Engineer: The target is a DUF3168 domain-containing protein: MTESDLFHLLSPVLPSQVFPYVAPQEEPAITPPWLIFSFYDIDEDVLSGQASTMTQIQIDVYAKTPDMARDIRAKALLAIQVLAPVNIVRKQDYEPDTSLYRATIECQVWQ

The starting design is an 83-residue minibinder: GSSSKKKGRIFSRRIMLSLSRKKYEKLKNNPELFEKFAGKIAEEIAKNLEKQGYKAENITIEARLVDEPRKKPELVFSIRVRN

A model of the two together, with the target as the first chain:
């Protein structure tokens, strides 16, 4: 799985407002809602000695209301079902630096 | 095309990896294992940011273990990108 793969799955959820790892800081500033995704490999050999690799995915949706953030997150979760994600965790909080609500998915995909 | 640079310091984005109690304790009690495990992940994240055009000298990734009483333990990566 590549960054391009994840981007193509997620971009239809929120056209032109999906970004990898960090939000753009260019001017004019982007307006909510937006979606940030990240992923990295977890090598279970390091922790457990088992020869397996999982990809950890985190998706963050930032929006002006908690319902909007959660609704977009639900669409994002549907969009990535083709990856067969496991160990799905949902979190919600408020991001004071942006004054926005955040809805998060953590999940893993086997390699 | 013109190169796009971020203005000022980016507030760190936090990437979280939820840990079982067993994995948390293993990492907490073994600094060498922590550096190997967390360092491997941080290096991968930094490489992905470099592929997007961020300069390595402008990327800072700090890893720390977080254990709060009512939450599952986490390994947290704080990403900062300097303009």
């Amino acid at each position: 799985m590549t960054e391009s793969d994840l981007f193509h799955l997620l971009s239809p959820v929120l056209p032109s407002q999906v970004f990898p790892y960090v939000a753009p800081q260019e001017e004019p500033a982007i307006t909510p809602p937006w979606l940030i995704f990240s992923f990295y490999d977890i090598d279970e050999d390091v922790l457990s000695g088992q020869a397996s690799t999982m990809t950890q995915i985190q998706i963050d949706v930032y929006a002006k209301t908690p319902d909007m953030a959660r609704d977009i997150r639900a669409k994002a979760l549907l969009a990535i079902q083709v990856l067969a994600p496991v160990n799905i965790v949902r979190k919600q909080d408020y991001e004071p630096d942006t004054s926005l609500y955040r809805a998060t998915i953590e999940c893993q995909v086997w390699q | 095309g013109s190169s796009s640079k971020k203005k000022g310091r980016i507030f760190s984005r936090r990437i979280m990896l939820s840990l079982s109690r067993k994995k948390y304790e293993k990492l907490k009690n073994n600094p060498e294992l922590f550096e190997k495990f967390a360092g491997k992940i941080a290096e991968e994240i930094a490489k992905n940011l470099e592929k997007q055009g961020y300069k390595a000298e402008n990327i800072t990734i700090e890893a720390r273990l977080v254990d709060e009483p009512r939450k599952k333990p986490e390994l947290v990566f704080s990403i900062r990108v300097r303009n």

How does it sit?

Analyst: Every structure here, and every gain, loss or tie, is a computed estimate rather than a measurement. The binder's first strand makes backbone hydrogen bonds to target Q58 and E106. Its first helix meets target L47, and its second runs from target V46 past Y40 to Y21.

Engineer: Take the substitution K7R. That loop lysine rests against target E27.

Analyst: The candidate ranks level with the start, which remains the running best. The arginine finds no steady partner, suggesting that the original contact matters little.

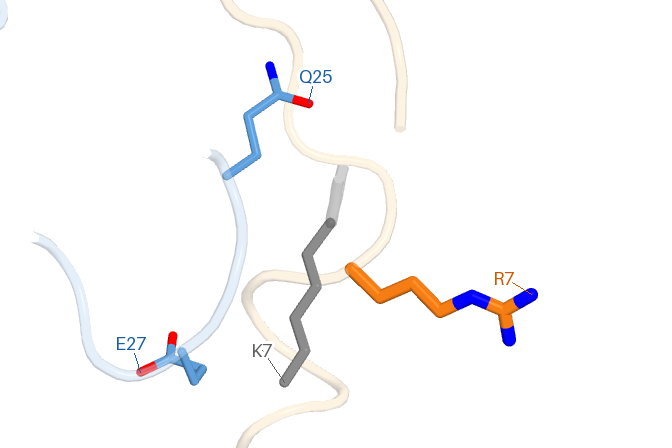
K7R near target Q25 and E27, with the old side chain gray, the new one orange and target residues blue. Only one of the repeated predictions is pictured each time, with dashes for its possible hydrogen bonds; a bond that most other predictions lack is treated as absent in the text.

Engineer: What about K40E? In helix 2, the lysine forms a salt bridge with target D43.

Analyst: It scores about the same. The glutamate puts a negative charge beside target D43 without evident cost, so that bridge is probably dispensable.

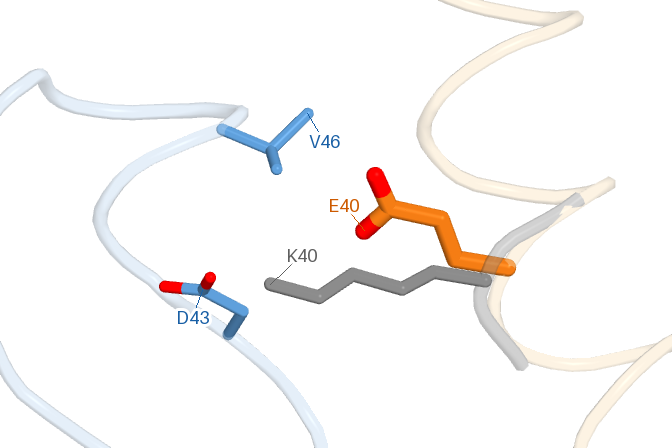
K40E beside target D43 and V46.

Engineer: And K7Y+I41N+I79F? Binder K7 touches target E27, I41 in helix 2 lies against target Y40, and I79 in strand 3 grazes target V22.

Analyst: This ranks worse, with no reliable pose predicted. Asparagine may be too polar for the ring of target Y40, but the three effects cannot be separated.

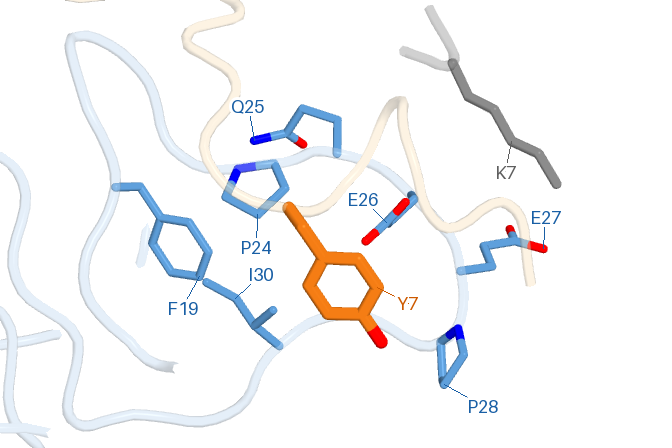
K7Y laid onto the earlier pose, near target residues including Q25, E27 and P28.

Engineer: R14N changes a strand 1 arginine that pairs with target E95 and sits near target R102.

Analyst: The ranking hardly moves. Binder N14 makes a backbone hydrogen bond to target Q58. Losing an attraction and a repulsion together may roughly cancel out.

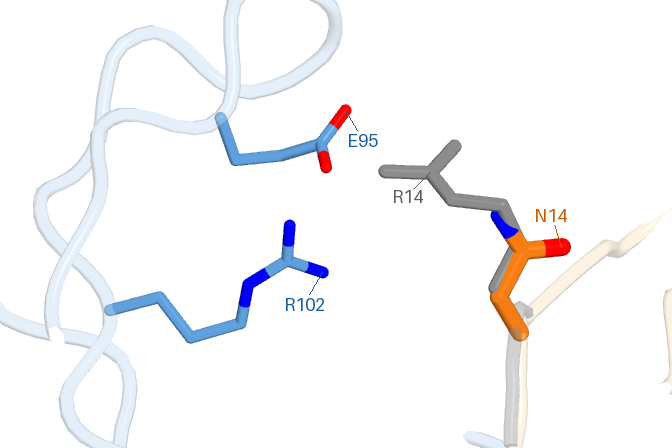
R14N with target E95 and R102.

Engineer: How does R14Q+S18W+I41M fare? Binder R14 pairs with target E95, S18 in strand 1 hydrogen-bonds to target E106, and I41 meets target Y40.

Analyst: It scores far below the running best and cannot be placed with confidence. Tryptophan removes the serine's hydroxyl and could crowd the strand, though the other substitutions may contribute.

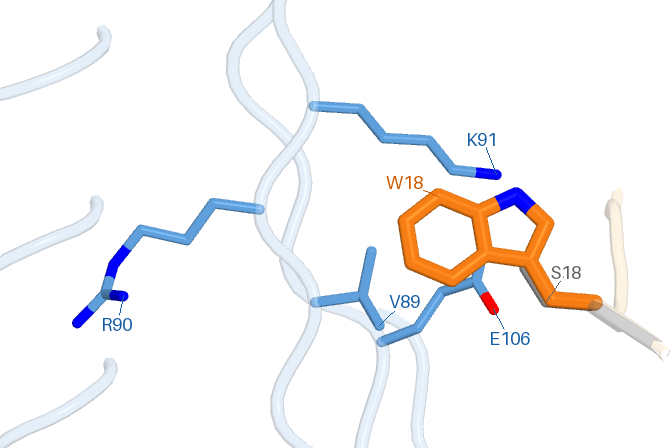
S18W laid onto the earlier pose, with target V89, R90, K91 and E106.

Engineer: Consider R13K. This strand 1 arginine touches target I36, bridges to target D60, and hydrogen-bonds to the target's S38 and Y21 backbone.

Analyst: It ranks worse. Lysine keeps the links to target D60 and Y21 but loses I36 and S38, and several helix 2 contacts shift. It may suit this polar site less well than arginine's broad, branched tip, although the contacts do not settle the cause.

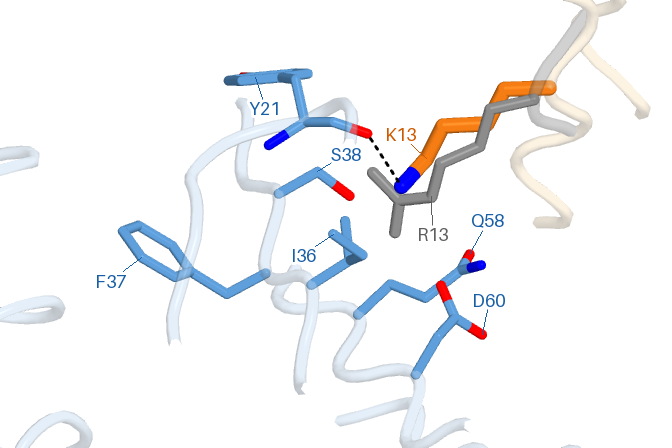
R13K among target Y21, I36, S38 and D60.

Engineer: What of L17A+K26T+F37I? Binder L17 in strand 1 touches target I42 and Q56, K26 in helix 1 bonds to target L47's backbone, and F37 in helix 2 covers target I42, V46 and L47.

Analyst: That candidate scores below the running best, and its pose is uncertain. Shrinking two hydrophobic side chains around target I42 plausibly leaves a gap, but neither is tested alone.

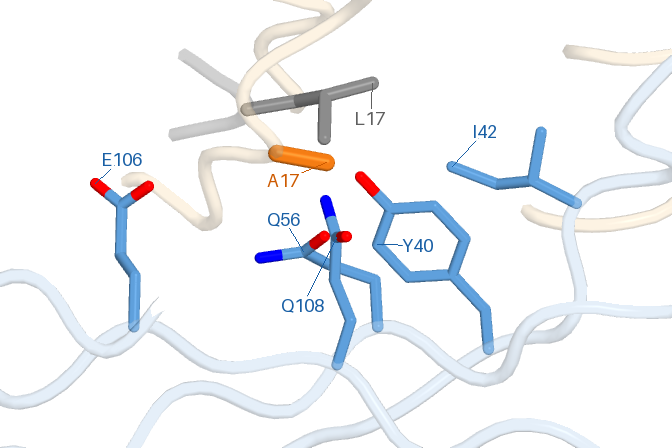
L17A near target Y40, I42 and Q56.

Engineer: Then F11W+K23R+F77N. Binder K23 in helix 1 pairs with target E44 and touches target L47. Neither strand phenylalanine has a steady target contact.

Analyst: It ranks far worse, with no dependable pose. One possibility is that the phenylalanines support the binder's own fold, which a polar asparagine could unsettle.

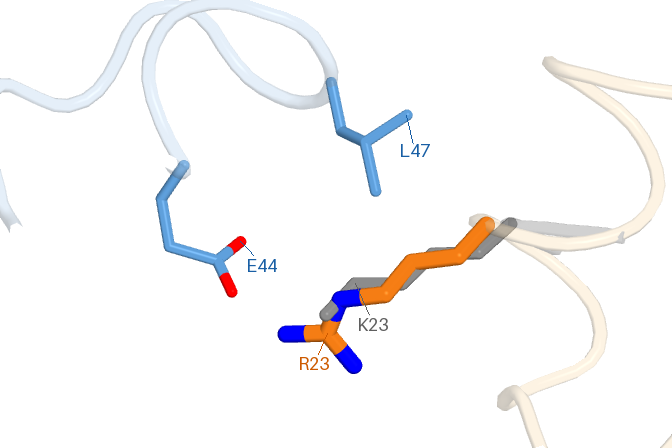
K23R laid onto the earlier pose, beside target E44 and L47.

Engineer: What does I41K do, where isoleucine lies against target Y40?

Analyst: On its own, it scores far below the running best. No convincing pose emerges. The likely problem is burying a charge where a hydrophobic side chain met an aromatic ring.

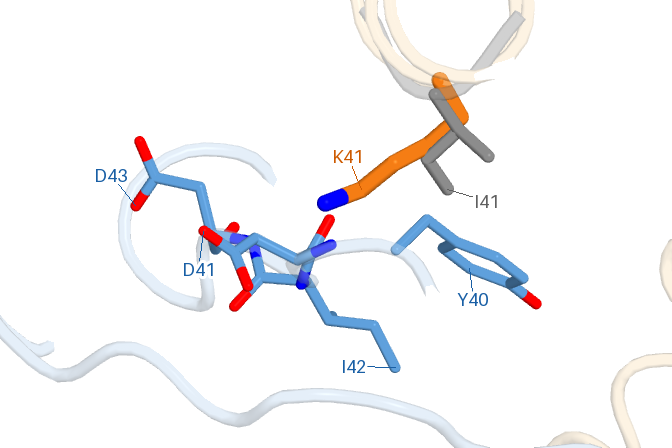
I41K laid onto the earlier pose, near target Y40, D41, I42 and D43.

Engineer: And I10A+R13K+E74A? Binder I10 in strand 1 touches target Q25, R13 pairs with target D60, and E74 in strand 3 pairs with target K91 near target E106.

Analyst: The ranking is far worse, and the placement is unresolved. The drop exceeds that of R13K alone, so trimming one or both of the other side chains probably adds to the cost.

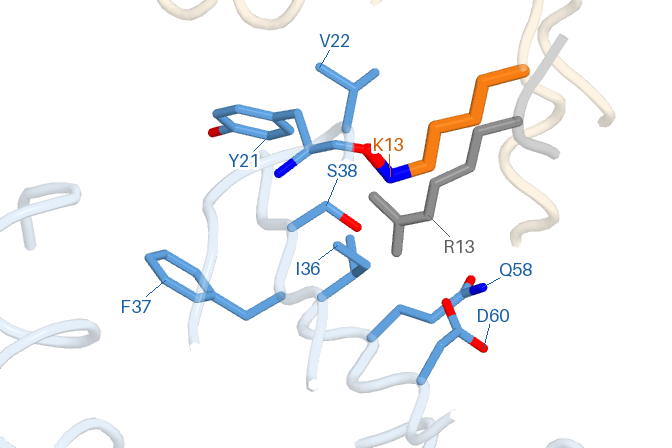
R13K near target Y21, V22, S38 and D60.

Engineer: How about K6Y+R13K+I41Y? Binder K6 is a loop residue with no steady partner, while R13 and I41 meet target D60 and Y40, respectively.

Analyst: This scores far below the running best, without a trustworthy pose. R13K is already unfavorable, and tyrosine may be too bulky for the isoleucine's space.

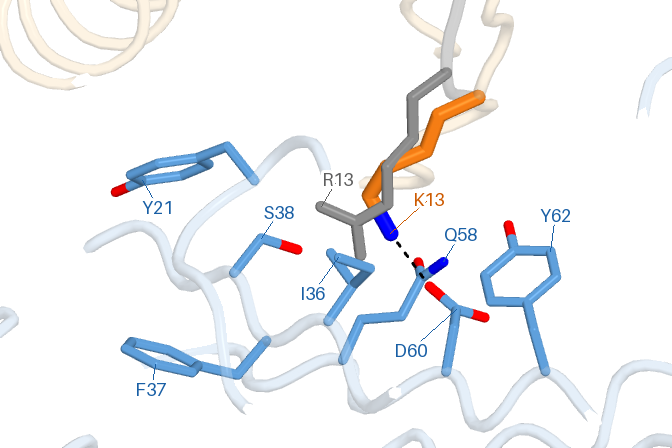
R13K with target Y21, S38, D60 and Y62.

Engineer: S18T changes the serine whose side chain and backbone both bond to target E106.

Analyst: It ranks better and becomes the running best. Threonine keeps both bonds and adds one to target K91. Its branched side chain also favors strands, which might help.

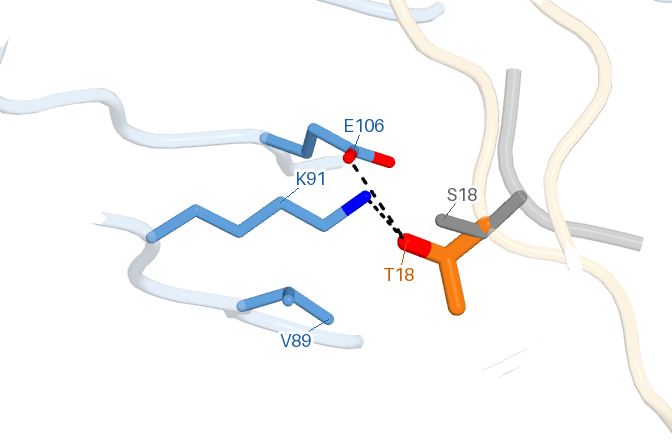
S18T beside target V89, K91 and E106.

Engineer: With S18T carried forward, what about L33A? That helix 2 leucine touches target V46 and L47.

Analyst: The result is roughly a tie, so leucine stays. Alanine loses those contacts, and binder K23, K26 and F37 each lose one nearby. The contacts do not explain why this costs so little.

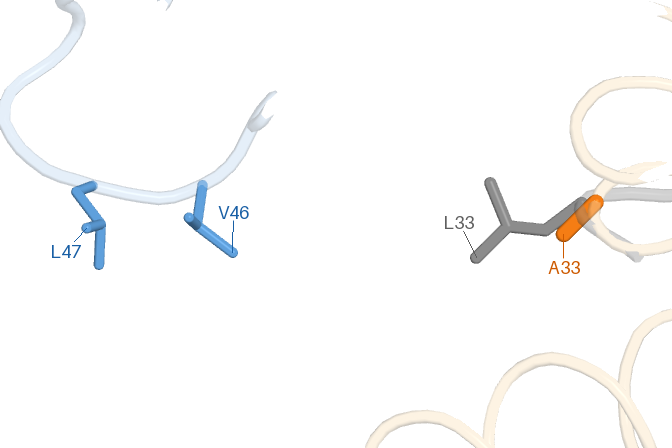
L33A beside target V46 and L47.

Engineer: And T18S+A63S+I79V? Binder T18 bonds to target K91 and E106, while the other two, in strands 2 and 3, have no steady target contact.

Analyst: It ranks about even and is not kept. Serine also reaches target K91 here, so that bond does not require threonine, and the reason for the earlier gain remains uncertain.

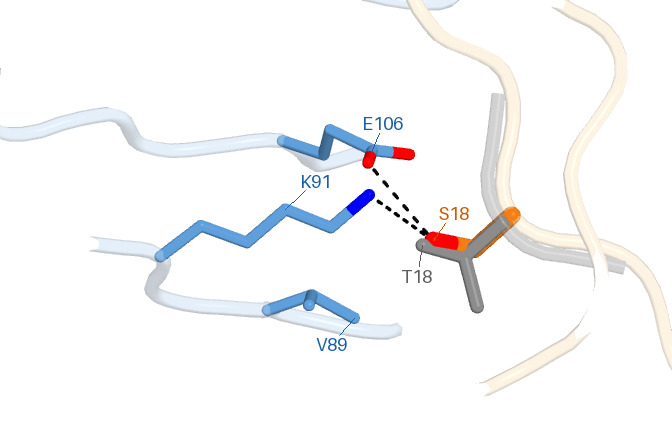
T18S with target V89, K91 and E106.

Engineer: Take N48K. The helix 2 asparagine rests on target Y21 and hydrogen-bonds to it.

Analyst: This scores far above the running best and replaces it. Lysine lies against target Y21 and F39 and bonds to the latter's backbone. Its longer reach probably lets the carbon chain pack while the charged tip finds a polar partner.

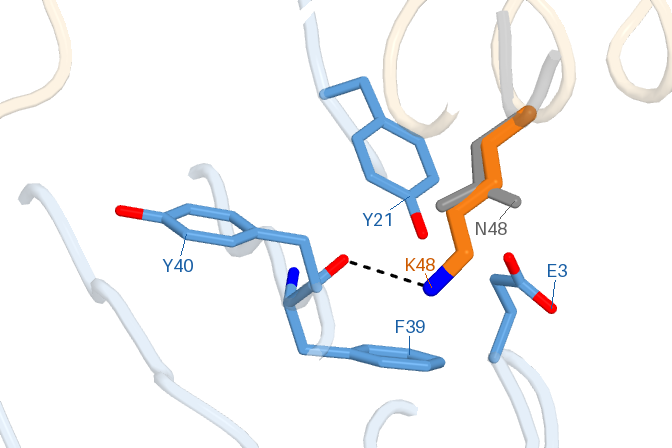
N48K among target E3, Y21, F39 and Y40.

Engineer: On top of that, R13I+K40I+E44Q? Binder R13 and K40 pair with target D60 and D43. Binder E44, in helix 2, touches target Y40 and D41, bonding to the latter's backbone despite their like charges.

Analyst: The candidate ranks better, and all three substitutions carry forward. Glutamine keeps the glutamate's contacts without the repulsion, while both isoleucines only brush the target. Binder K48 gains a salt bridge to target E3 and a hydrogen bond to target Y21. These gains may outweigh the lost bridges, but no single substitution can take the credit.

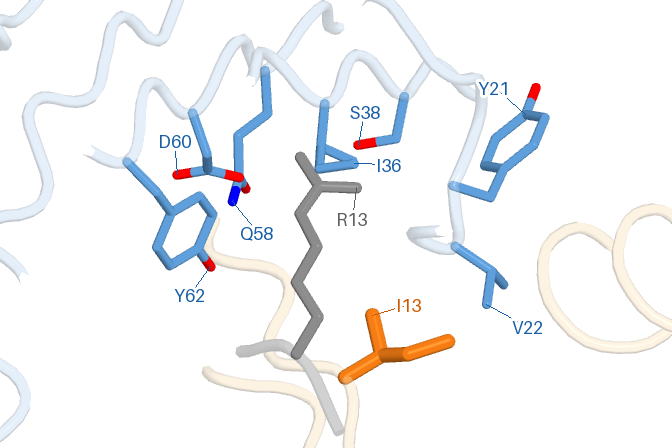
R13I near target Y21, V22, S38 and D60.

Engineer: What happens with L17E+K23R+K48E? Binder L17 touches target I42 and Q56, K23 pairs with target E44, and K48 with target E3.

Analyst: It falls far below the running best. Binder R23 keeps the lysine's contacts. Binder E17 bonds to target Y40 but leaves target I42, and binder E48 faces the like charge of target E3. The two glutamates are the likelier causes.

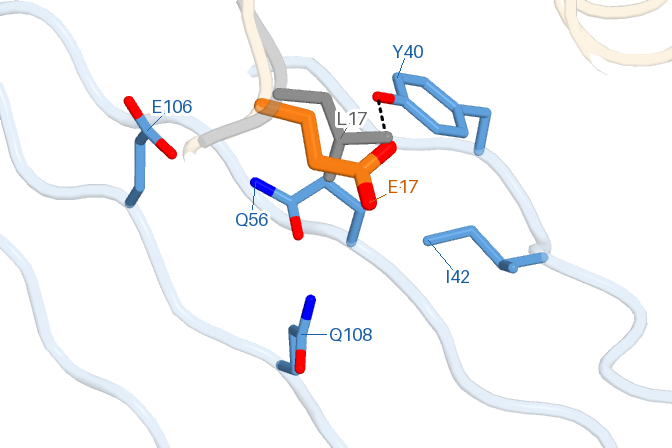
L17E near target Y40, I42 and Q56.

Engineer: And K5N, at a loop position with no steady target contact?

Analyst: The rank is essentially unchanged, so lysine stays. Asparagine only skims target P24, Q25 and A29, probably too lightly to matter.

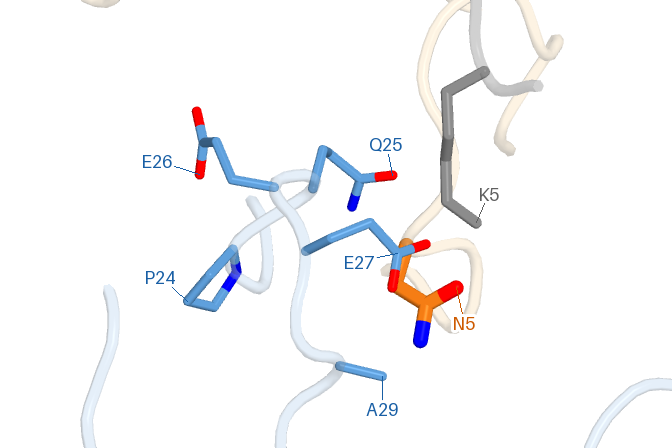
K5N near target P24, Q25 and A29, with the old binder laid onto the new pose.

Engineer: What about R9Q+I15Y+L27A? Binder R9, in a loop, bonds to target Q25's backbone, I15 in strand 1 touches target Y40, and L27 in helix 1 touches target L47.

Analyst: It ranks far worse. Glutamine has no steady partner, tyrosine meets target Y21 and S38 instead, and alanine scarcely reaches target L47. Binder R14 loses its backbone bond to target Q58, and binder L33 loses its contacts. Disturbed strand pairing and thinner hydrophobic packing may both contribute.

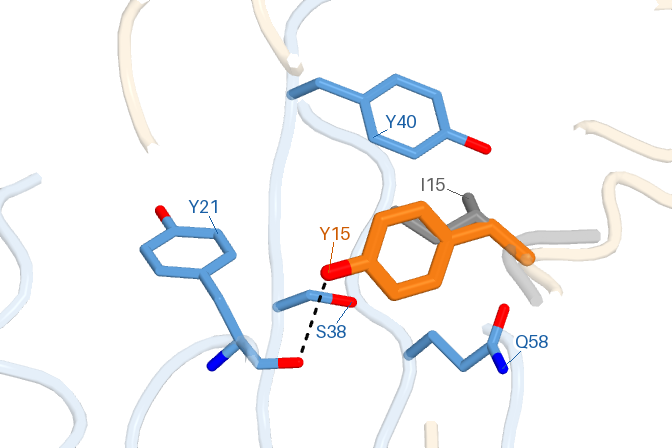
I15Y among target Y21, S38, Y40 and Q58.

Engineer: Which design is best overall?

Analyst: The one carrying R13I+S18T+K40I+E44Q+N48K, which ranks far better than the start and has a confidently predicted interface: GSSSKKKGRIFSIRIMLTLSRKKYEKLKNNPELFEKFAGIIAEQIAKKLEKQGYKAENITIEARLVDEPRKKPELVFSIRVRN

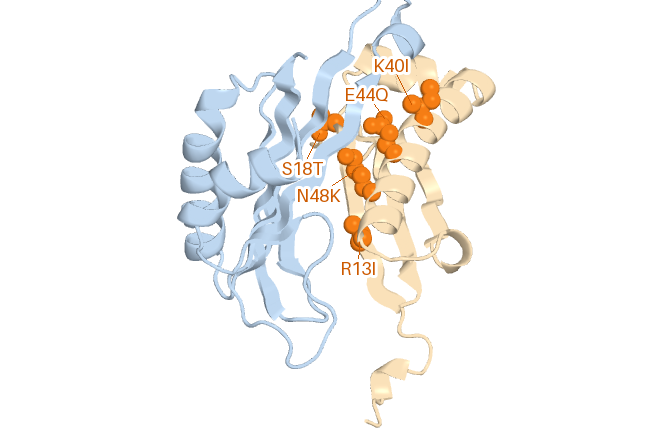
The final complex, with the target pale blue, the binder pale orange and side chains that differ from the start as orange spheres.

Engineer: So what does this target want from a binder?

Analyst: The predictions most clearly favor lysine at binder position 48, reaching target Y21 and E3, and a compact hydrophobic side chain, isoleucine, at 41 against target Y40. They also favor a first strand bonded to target Q58 and E106, with a small hydroxyl side chain at binder 18, possibly best as threonine. On the weaker evidence of combined substitutions, they favor neutral glutamine at binder 44 and hydrophobic binder I15, L17, L27 and F37 over target Y40, I42 and L47.

Binder positions 5, 7, 14, 33 and 40 tolerate the single substitutions tried. The predictions argue against lysine at binder 41 or 13, although isoleucine at 13 is accommodated in combination. Less certainly, they argue against acidic side chains at binder 17 and 48, and bulky aromatics at binder 15, 18 and 41.